The binder, a nanobody, covered a patch of helices and loops on a bacterial methylated-DNA--protein-cysteine methyltransferase. This surface mixed leucines and tryptophans with charged and polar side chains. The structures and effects described here were model-based predictions, and none was tested by experiment.

Target sequence: MEERPPFEDAVVAVILATRPGDLMTYGEVASEAGYPGAARAVGTMLRKVPDLPWWRIISSTGRLLPHLQQEQAELLRTEGHRIVKGRVRLT

Starting binder sequence: QVQLVESGGGLVQAGGSLRLSCAASGIIFSEYSMAWYRQDPGKQRALVARITTSGITVYDDSVKGRFTISRDNAKNTVHLQMNSLKPEDTAVYYCNALNYSYMQSYWGQGTQVTVSS

Predicted complex (target, then binder):
């Protein structure tokens, strides 16, 4: 029997609270979830839990995922963001 | 080997309908988010519609209310019902299968949709 750890529940709640047009860094998600410094663990959790809006979570530099760059870019564009040279423009 | 095979494209008059189909093989279909993209000459592929593994849908604003994406996990197919077609909908349409957990993305070869006025 496996219950979801409090960390994963908190991270899932933070990510599901995002709306179209929102962006967060992995570090911001970790801090908002109550676990500052756990940015890498957020990335790991994103790959485990299905159907999270993963495209809204970006690196601190704004760069998109290299292996899914086109896919992430188009999801973000659909939500009103501008993408320039594989990076989200925050203006 | 992963294969995505689109069908159902063609020539249709404005106001008409088409139903695109994409048959997937070589993947565990229920684990993939499925999408339709379009490509205009000289442009990047743009997202038209996506349906997640749980059935959540995302549409580009230009097609909301006219296009419907659906999936049939028993048949390993995704469909795009395209109603009230406009000449602006003319493009090559591509099927995409995406699994974020494994960073996997696969593309079909495309099917032409041409809408005449």

Residues were numbered sequentially along each chain, without an antibody numbering scheme. Each trial mutated the baseline, the best binder so far.

## Trial 1: Y100D

The binder was altered by Y100D, and its predicted grip on the target loosened greatly. In CDR3, Y100 had nestled among the target's L46, R47, W54, L65 and L68. The variant could not be placed reliably, probably because a short, charged aspartate suited this largely nonpolar pocket poorly.

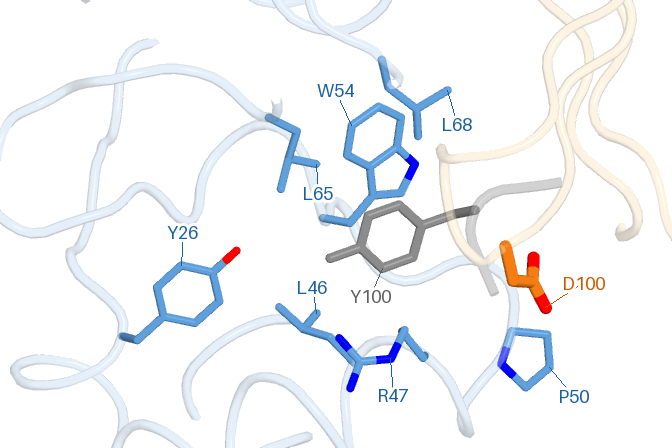
Y100D overlaid on the baseline pose near target L46, R47, W54, L65 and L68, with the old side chain gray, the new one orange and target residues blue. Dashes in these pictures mark polar contacts in a single prediction; the description keeps to bonds found in a majority of the models.

## Trial 2: N99S

For N99S, the computed effect on binding was strongly unfavorable. Neither side chain at this CDR3 position touched the target steadily, but the neighboring Y100 lost contact with target L68. The effect may have been indirect, through the loop's shape.

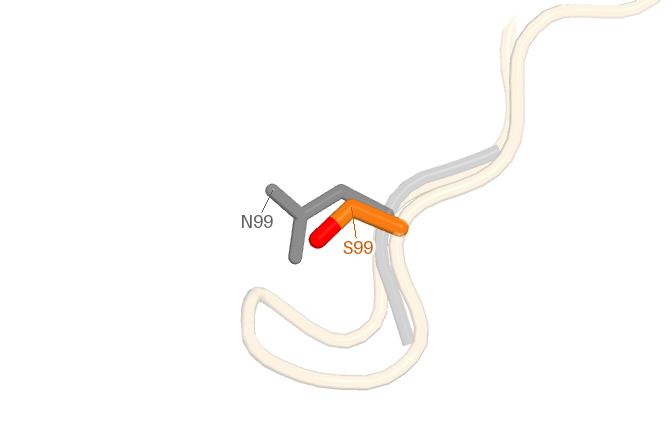
N99S, with no target residue close enough to draw.

## Trial 3: T53K

For the T53K variant, predicted binding strength shrank sharply. T53, in CDR2, had hydrogen-bonded to target D51. Lysine offered a complementary charge, yet no dependable binding mode emerged, suggesting that a short hydrogen-bonding side chain fitted better here.

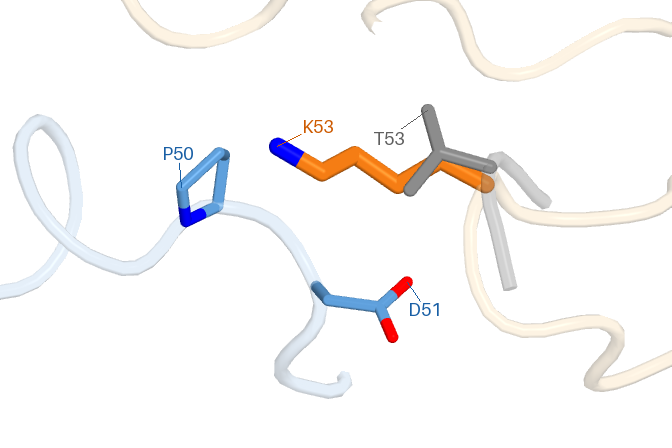
T53K near target P50 and D51.

## Trial 4: N96H/L98K

Here N96H/L98K was examined, and modelled binding was greatly diminished. In CDR3, N96 had grazed target E71, while L98 lay against target W54, L68 and E71. The variant's position was uncertain. Burying lysine's charge may have been costly, although the histidine could also have contributed.

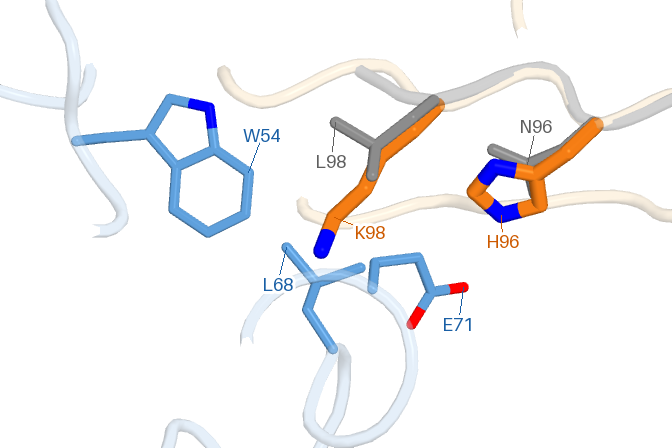
N96H/L98K overlaid on the baseline pose near target W54, L68 and E71.

## Trial 5: T52D/Y100F

The binder received T52D/Y100F, which tightened its predicted grip and gave a new baseline. F100 kept the tyrosine's contacts, so the hydroxyl appeared dispensable. In CDR2, T52 had brushed target D51, and D52 now put a like charge beside it, normally a liability. Elsewhere, binder R45 gained a backbone hydrogen bond to target Q70, and binder R50 settled against target W55. Neither mutation could be credited alone.

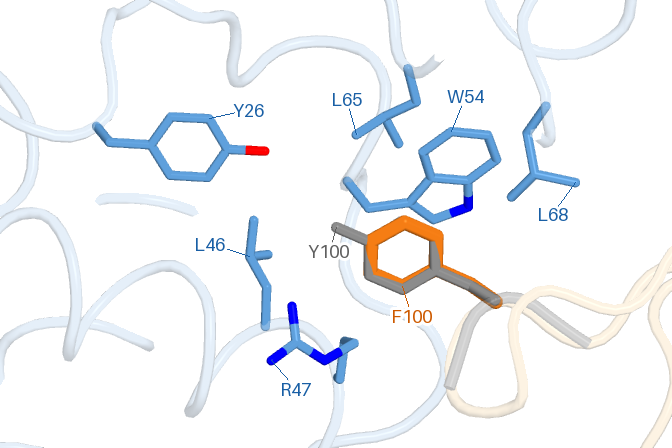
Y100F among target Y26, L46, R47, W54, L65 and L68.

## Trial 6: R50I/T53N/V58L/L98W

The predicted effect of R50I/T53N/V58L/L98W on binding was very unfavorable. In CDR2, R50 had rested on target W55 and L75, T53 had bonded to target D51, and V58 had skimmed target T78. Tryptophan might have crowded the space L98 filled beside target W54 and E71, but no credible complex was obtained to show it.

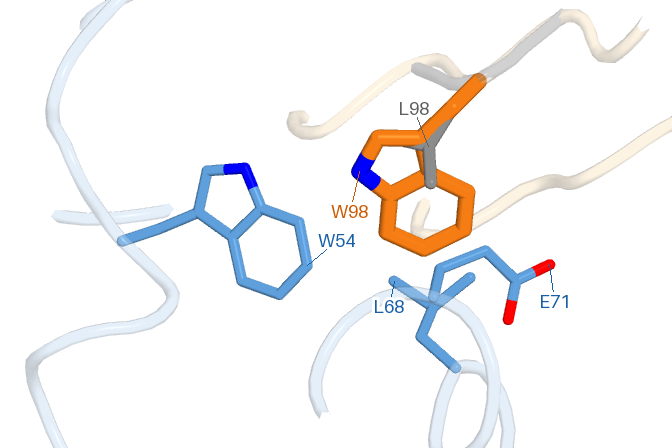
L98W overlaid on the baseline pose near target W54, L68 and E71.

## Trial 7: V58F/L98N

With V58F/L98N, expected binding strength fell steeply, and the binder found no settled position. Polar asparagine probably replaced leucine poorly against target W54. Phenylalanine also added bulk where V58 had only just reached target T78, so either could have been responsible.

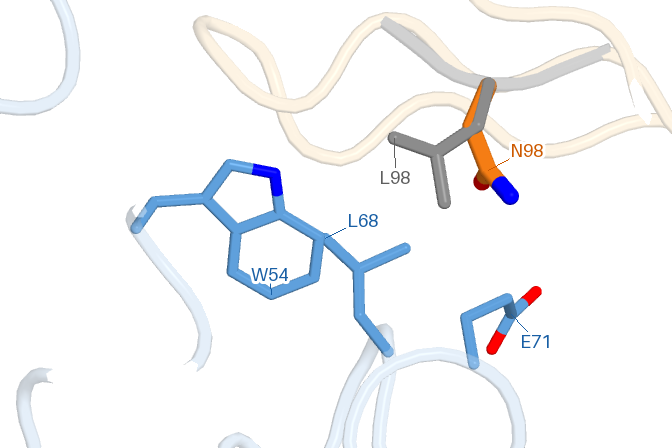
L98N overlaid on the baseline pose near target W54, L68 and E71.

## Trial 8: T53G/L98F/F100M/S105N

When T53G/L98F/F100M/S105N was examined, computed binding was much diminished. The mutations removed the hydroxyls of T53 and CDR3's S105, which had hydrogen-bonded to target D51 and E71 respectively, and reshaped both side chains against target W54. With the docking unresolved, their effects could not be separated.

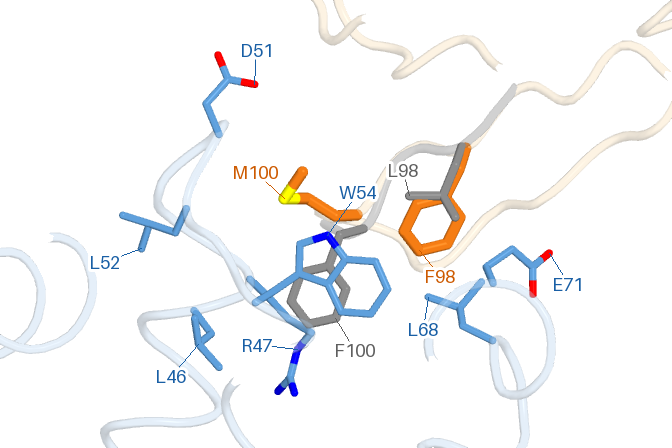
F100M and L98F overlaid on the baseline pose near target L46, R47, W54, L68 and E71.

## Trial 9: S54Y/F100L

The binder was changed by S54Y/F100L, and its modelled grip slackened severely. Bulky tyrosine replaced the CDR2 serine that had bonded to target D51, while leucine offered the pocket at target W54 no flat ring. Either might explain the lack of a trustworthy complex.

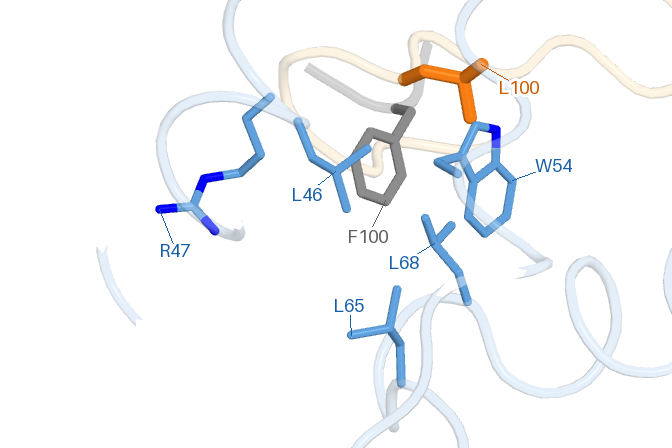
F100L overlaid on the baseline pose near target L46, R47, W54, L65 and L68.

## Trial 10: R50P/L98F/F100T/Q104H

For R50P/L98F/F100T/Q104H, the predicted effect on binding was heavily unfavorable, and placement was doubtful. Proline removed the long side chain lying on target W55 and L75, and threonine probably underfilled the F100 pocket. The roles of L98F and of replacing Q104, a CDR3 residue that had grazed target L68, remained unclear.

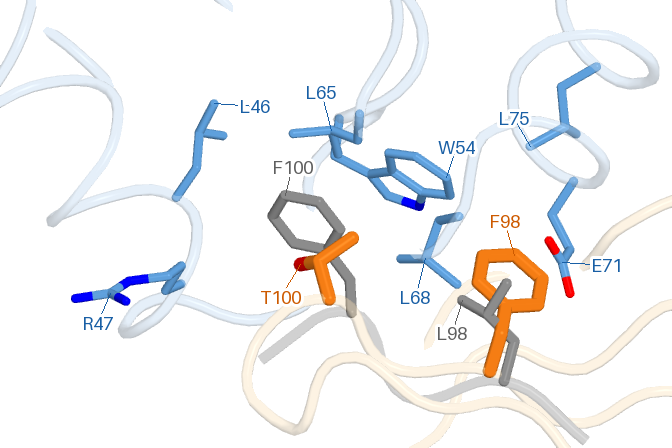
F100T and L98F near target L46, R47, W54, L65, L68 and E71.

## Trial 11: S54D

For the S54D variant, computed binding strength dropped sharply, with no reliable docking. Serine had hydrogen-bonded to target D51. Aspartate could not ordinarily donate such a bond, and it probably repelled D51, especially with binder D52 already nearby.

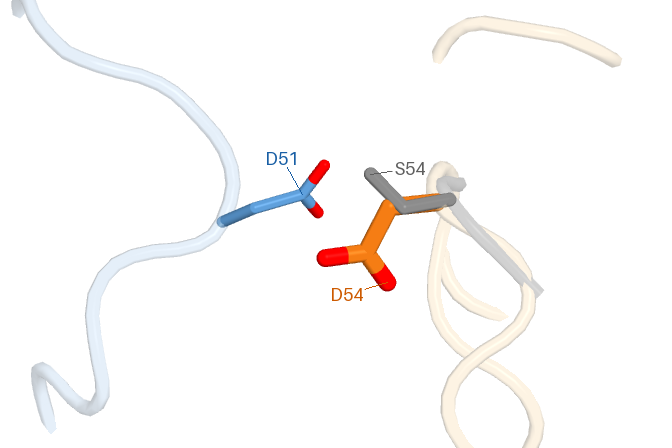
S54D overlaid on the baseline pose beside target D51.

## Trial 12: I56V

Here I56V was examined, and predicted binding was essentially unaffected. Neither residue at this CDR2 position made lasting contact with the target, so losing a methyl group apparently mattered little. The baseline kept I56.

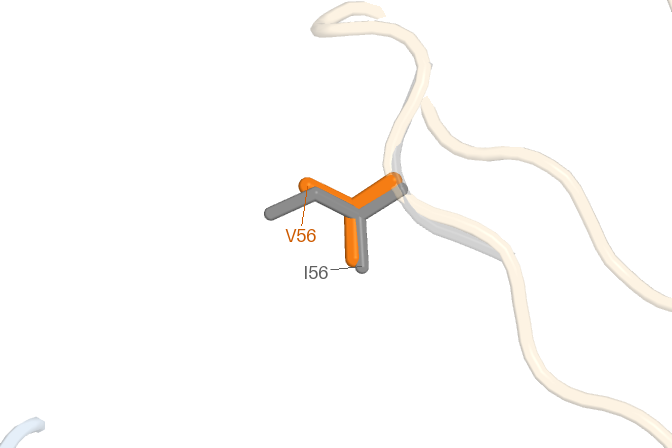
I56V, with no target residue within drawing range.

## Trial 13: S54V/M103E

The binder was altered by S54V/M103E, and its expected grip weakened greatly. Valine lacked serine's hydroxyl for target D51. In CDR3, glutamate put a charge where M103 had covered target L65 and L68. Both were plausible reasons why the variant could not be positioned with confidence.

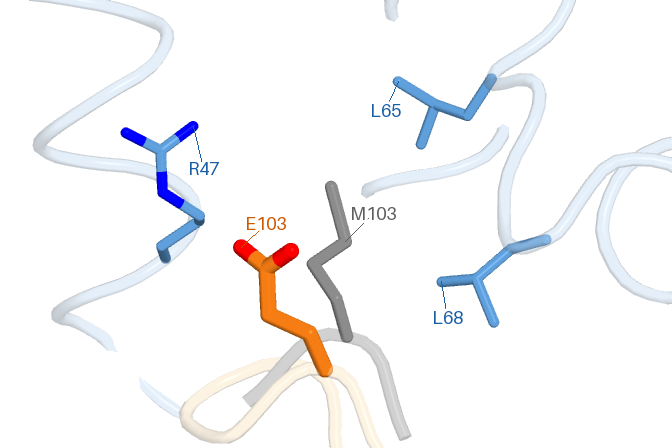
M103E overlaid on the baseline pose near target R47, L65 and L68.

## Trial 14: R50Y/F100W/S101E/S105R

The modelled effect of R50Y/F100W/S101E/S105R on binding was strongly unfavorable. In CDR3, S101 had hydrogen-bonded to the backbone of target R47, and S105 to target E71. The new charges complemented those partners on paper, yet no convincing complex emerged. The longer side chains, or the rings introduced at binder positions 50 and 100, may not have fitted.

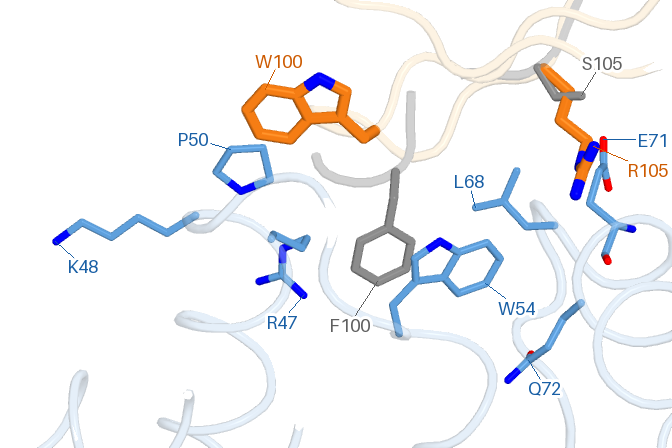
F100W and S105R overlaid on the baseline pose near target R47, W54, L68 and E71.

## Trial 15: T53N/L98F/F100V/S101A

For T53N/L98F/F100V/S101A, predicted binding strength shrank drastically, leaving the binder's position undefined. Valine was probably too small for the F100 pocket. However, the set also changed the residues bonded to target D51 and R47 and enlarged L98 beside target W54, so the cause stayed open.

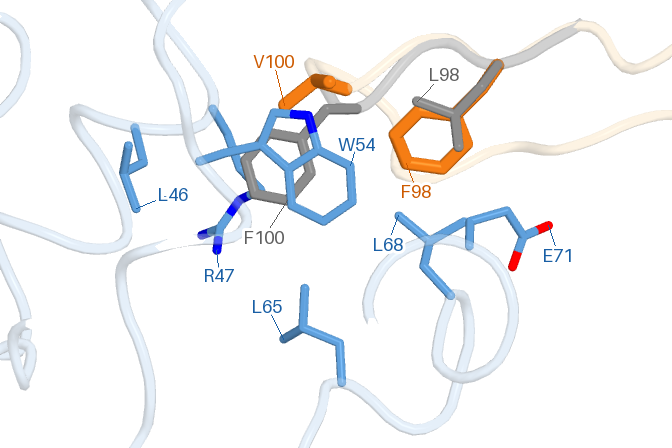
F100V and L98F overlaid on the baseline pose near target L46, R47, W54, L65, L68 and E71.

## Trial 16: D52I/S54R/F100I/S105N

When D52I/S54R/F100I/S105N was examined, modelled binding was severely diminished. Removing one acid and adding arginine might have suited target D51, but the F100 ring and the serine bonded to target E71 were replaced too. Without a dependable structure, a helpful mutation could have been masked by harmful ones.

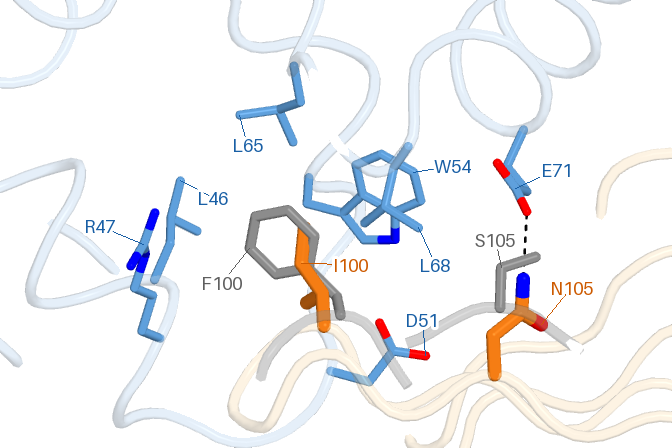
F100I and S105N near target L46, R47, W54, L65, L68 and E71.

## Trial 17: F100G

The binder was changed by F100G, and its predicted grip loosened dramatically, with no well-defined complex. Glycine left no side chain to meet target L46, R47, W54, L65 and L68, and may also have made CDR3 more flexible. This single mutation supported the ring's role as an anchor.

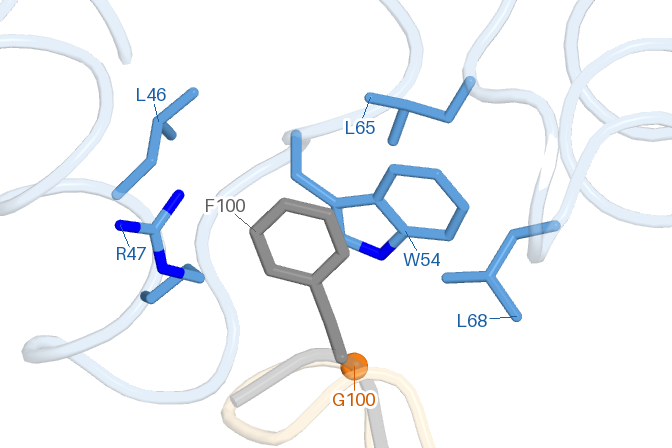
F100G overlaid on the baseline pose near target L46, R47, W54, L65 and L68.

## Trial 18: S33P/S54R/N99S/Y102L

For S33P/S54R/N99S/Y102L, the computed effect on binding was favorable, and all four mutations entered the baseline. R54 exchanged serine's hydrogen bond for a salt bridge and close packing with target D51, against which binder T53 now also pressed. P33 in CDR1 and L102 in CDR3 lightly touched target D51 and R47 respectively, where their predecessors had no steady contact. S99 still had none, and binder S101 lost its bond to the target R47 backbone.

The salt bridge was a plausible source of the gain, but it was not isolated. N99S had been harmful alone in the starting design, so its effect either depended on context or was outweighed.

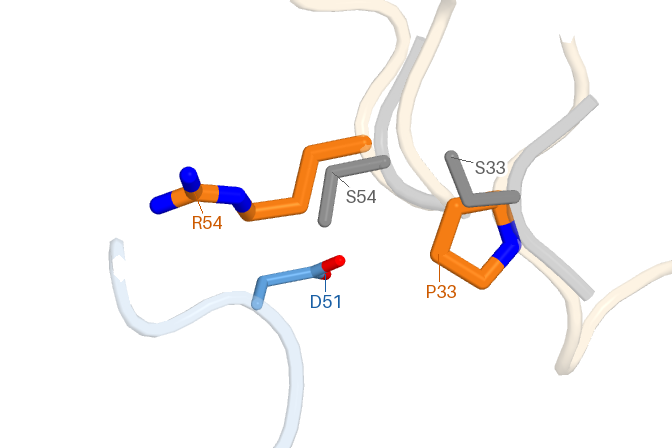
S54R and S33P beside target D51.

## Trial 19: V58I

For the V58I variant, predicted binding strength grew, and it became the baseline. Valine had only skimmed target T78, whereas isoleucine lay against target W55. Its extra methyl group probably extended the nonpolar contact to that ring.

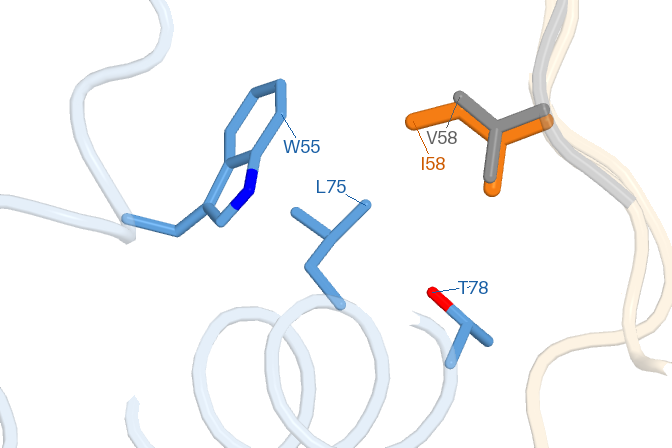
V58I near target W55, L75 and T78.

## What the predictions favored

The best design carried S33P/T52D/S54R/V58I/N99S/Y100F/Y102L. It had a confidently modelled interface and was predicted to bind far better than the starting binder.

Final binder sequence: QVQLVESGGGLVQAGGSLRLSCAASGIIFSEYPMAWYRQDPGKQRALVARIDTRGITIYDDSVKGRFTISRDNAKNTVHLQMNSLKPEDTAVYYCNALSFSLMQSYWGQGTQVTVSS

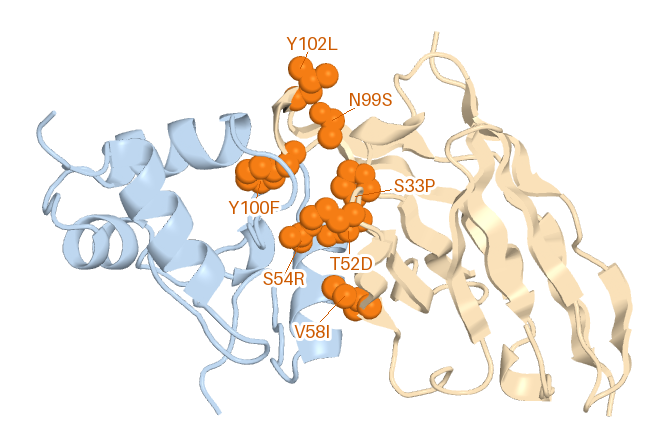
The final complex, with the target pale blue, the binder pale orange and side chains differing from the start as orange spheres.

The predictions favored phenylalanine or tyrosine at binder position 100, in the pocket formed by target L46, R47, W54, L65 and L68. Nonpolar L98 and M103 flanked it, and binder S105 hydrogen-bonded to target E71, although none of these three was mutated alone. Around target D51, the favored arrangement was threonine at binder position 53 and arginine at 54, with D52 tolerated. Target W55 was best served by isoleucine at binder position 58, alongside R50.

The binder's framework, never mutated, completed the interface. Y37 and L47 met target E74, L47 also touched target L75, R45 and W107 lay against target Q70 and E71 respectively, and D60 formed a salt bridge with target R77.

The predictions argued against aspartate or glycine at binder position 100, lysine at 53 and aspartate at 54. Less directly, they discouraged replacing L98, putting a charge at 103, or exchanging the ring at 100 for an aliphatic side chain or tryptophan.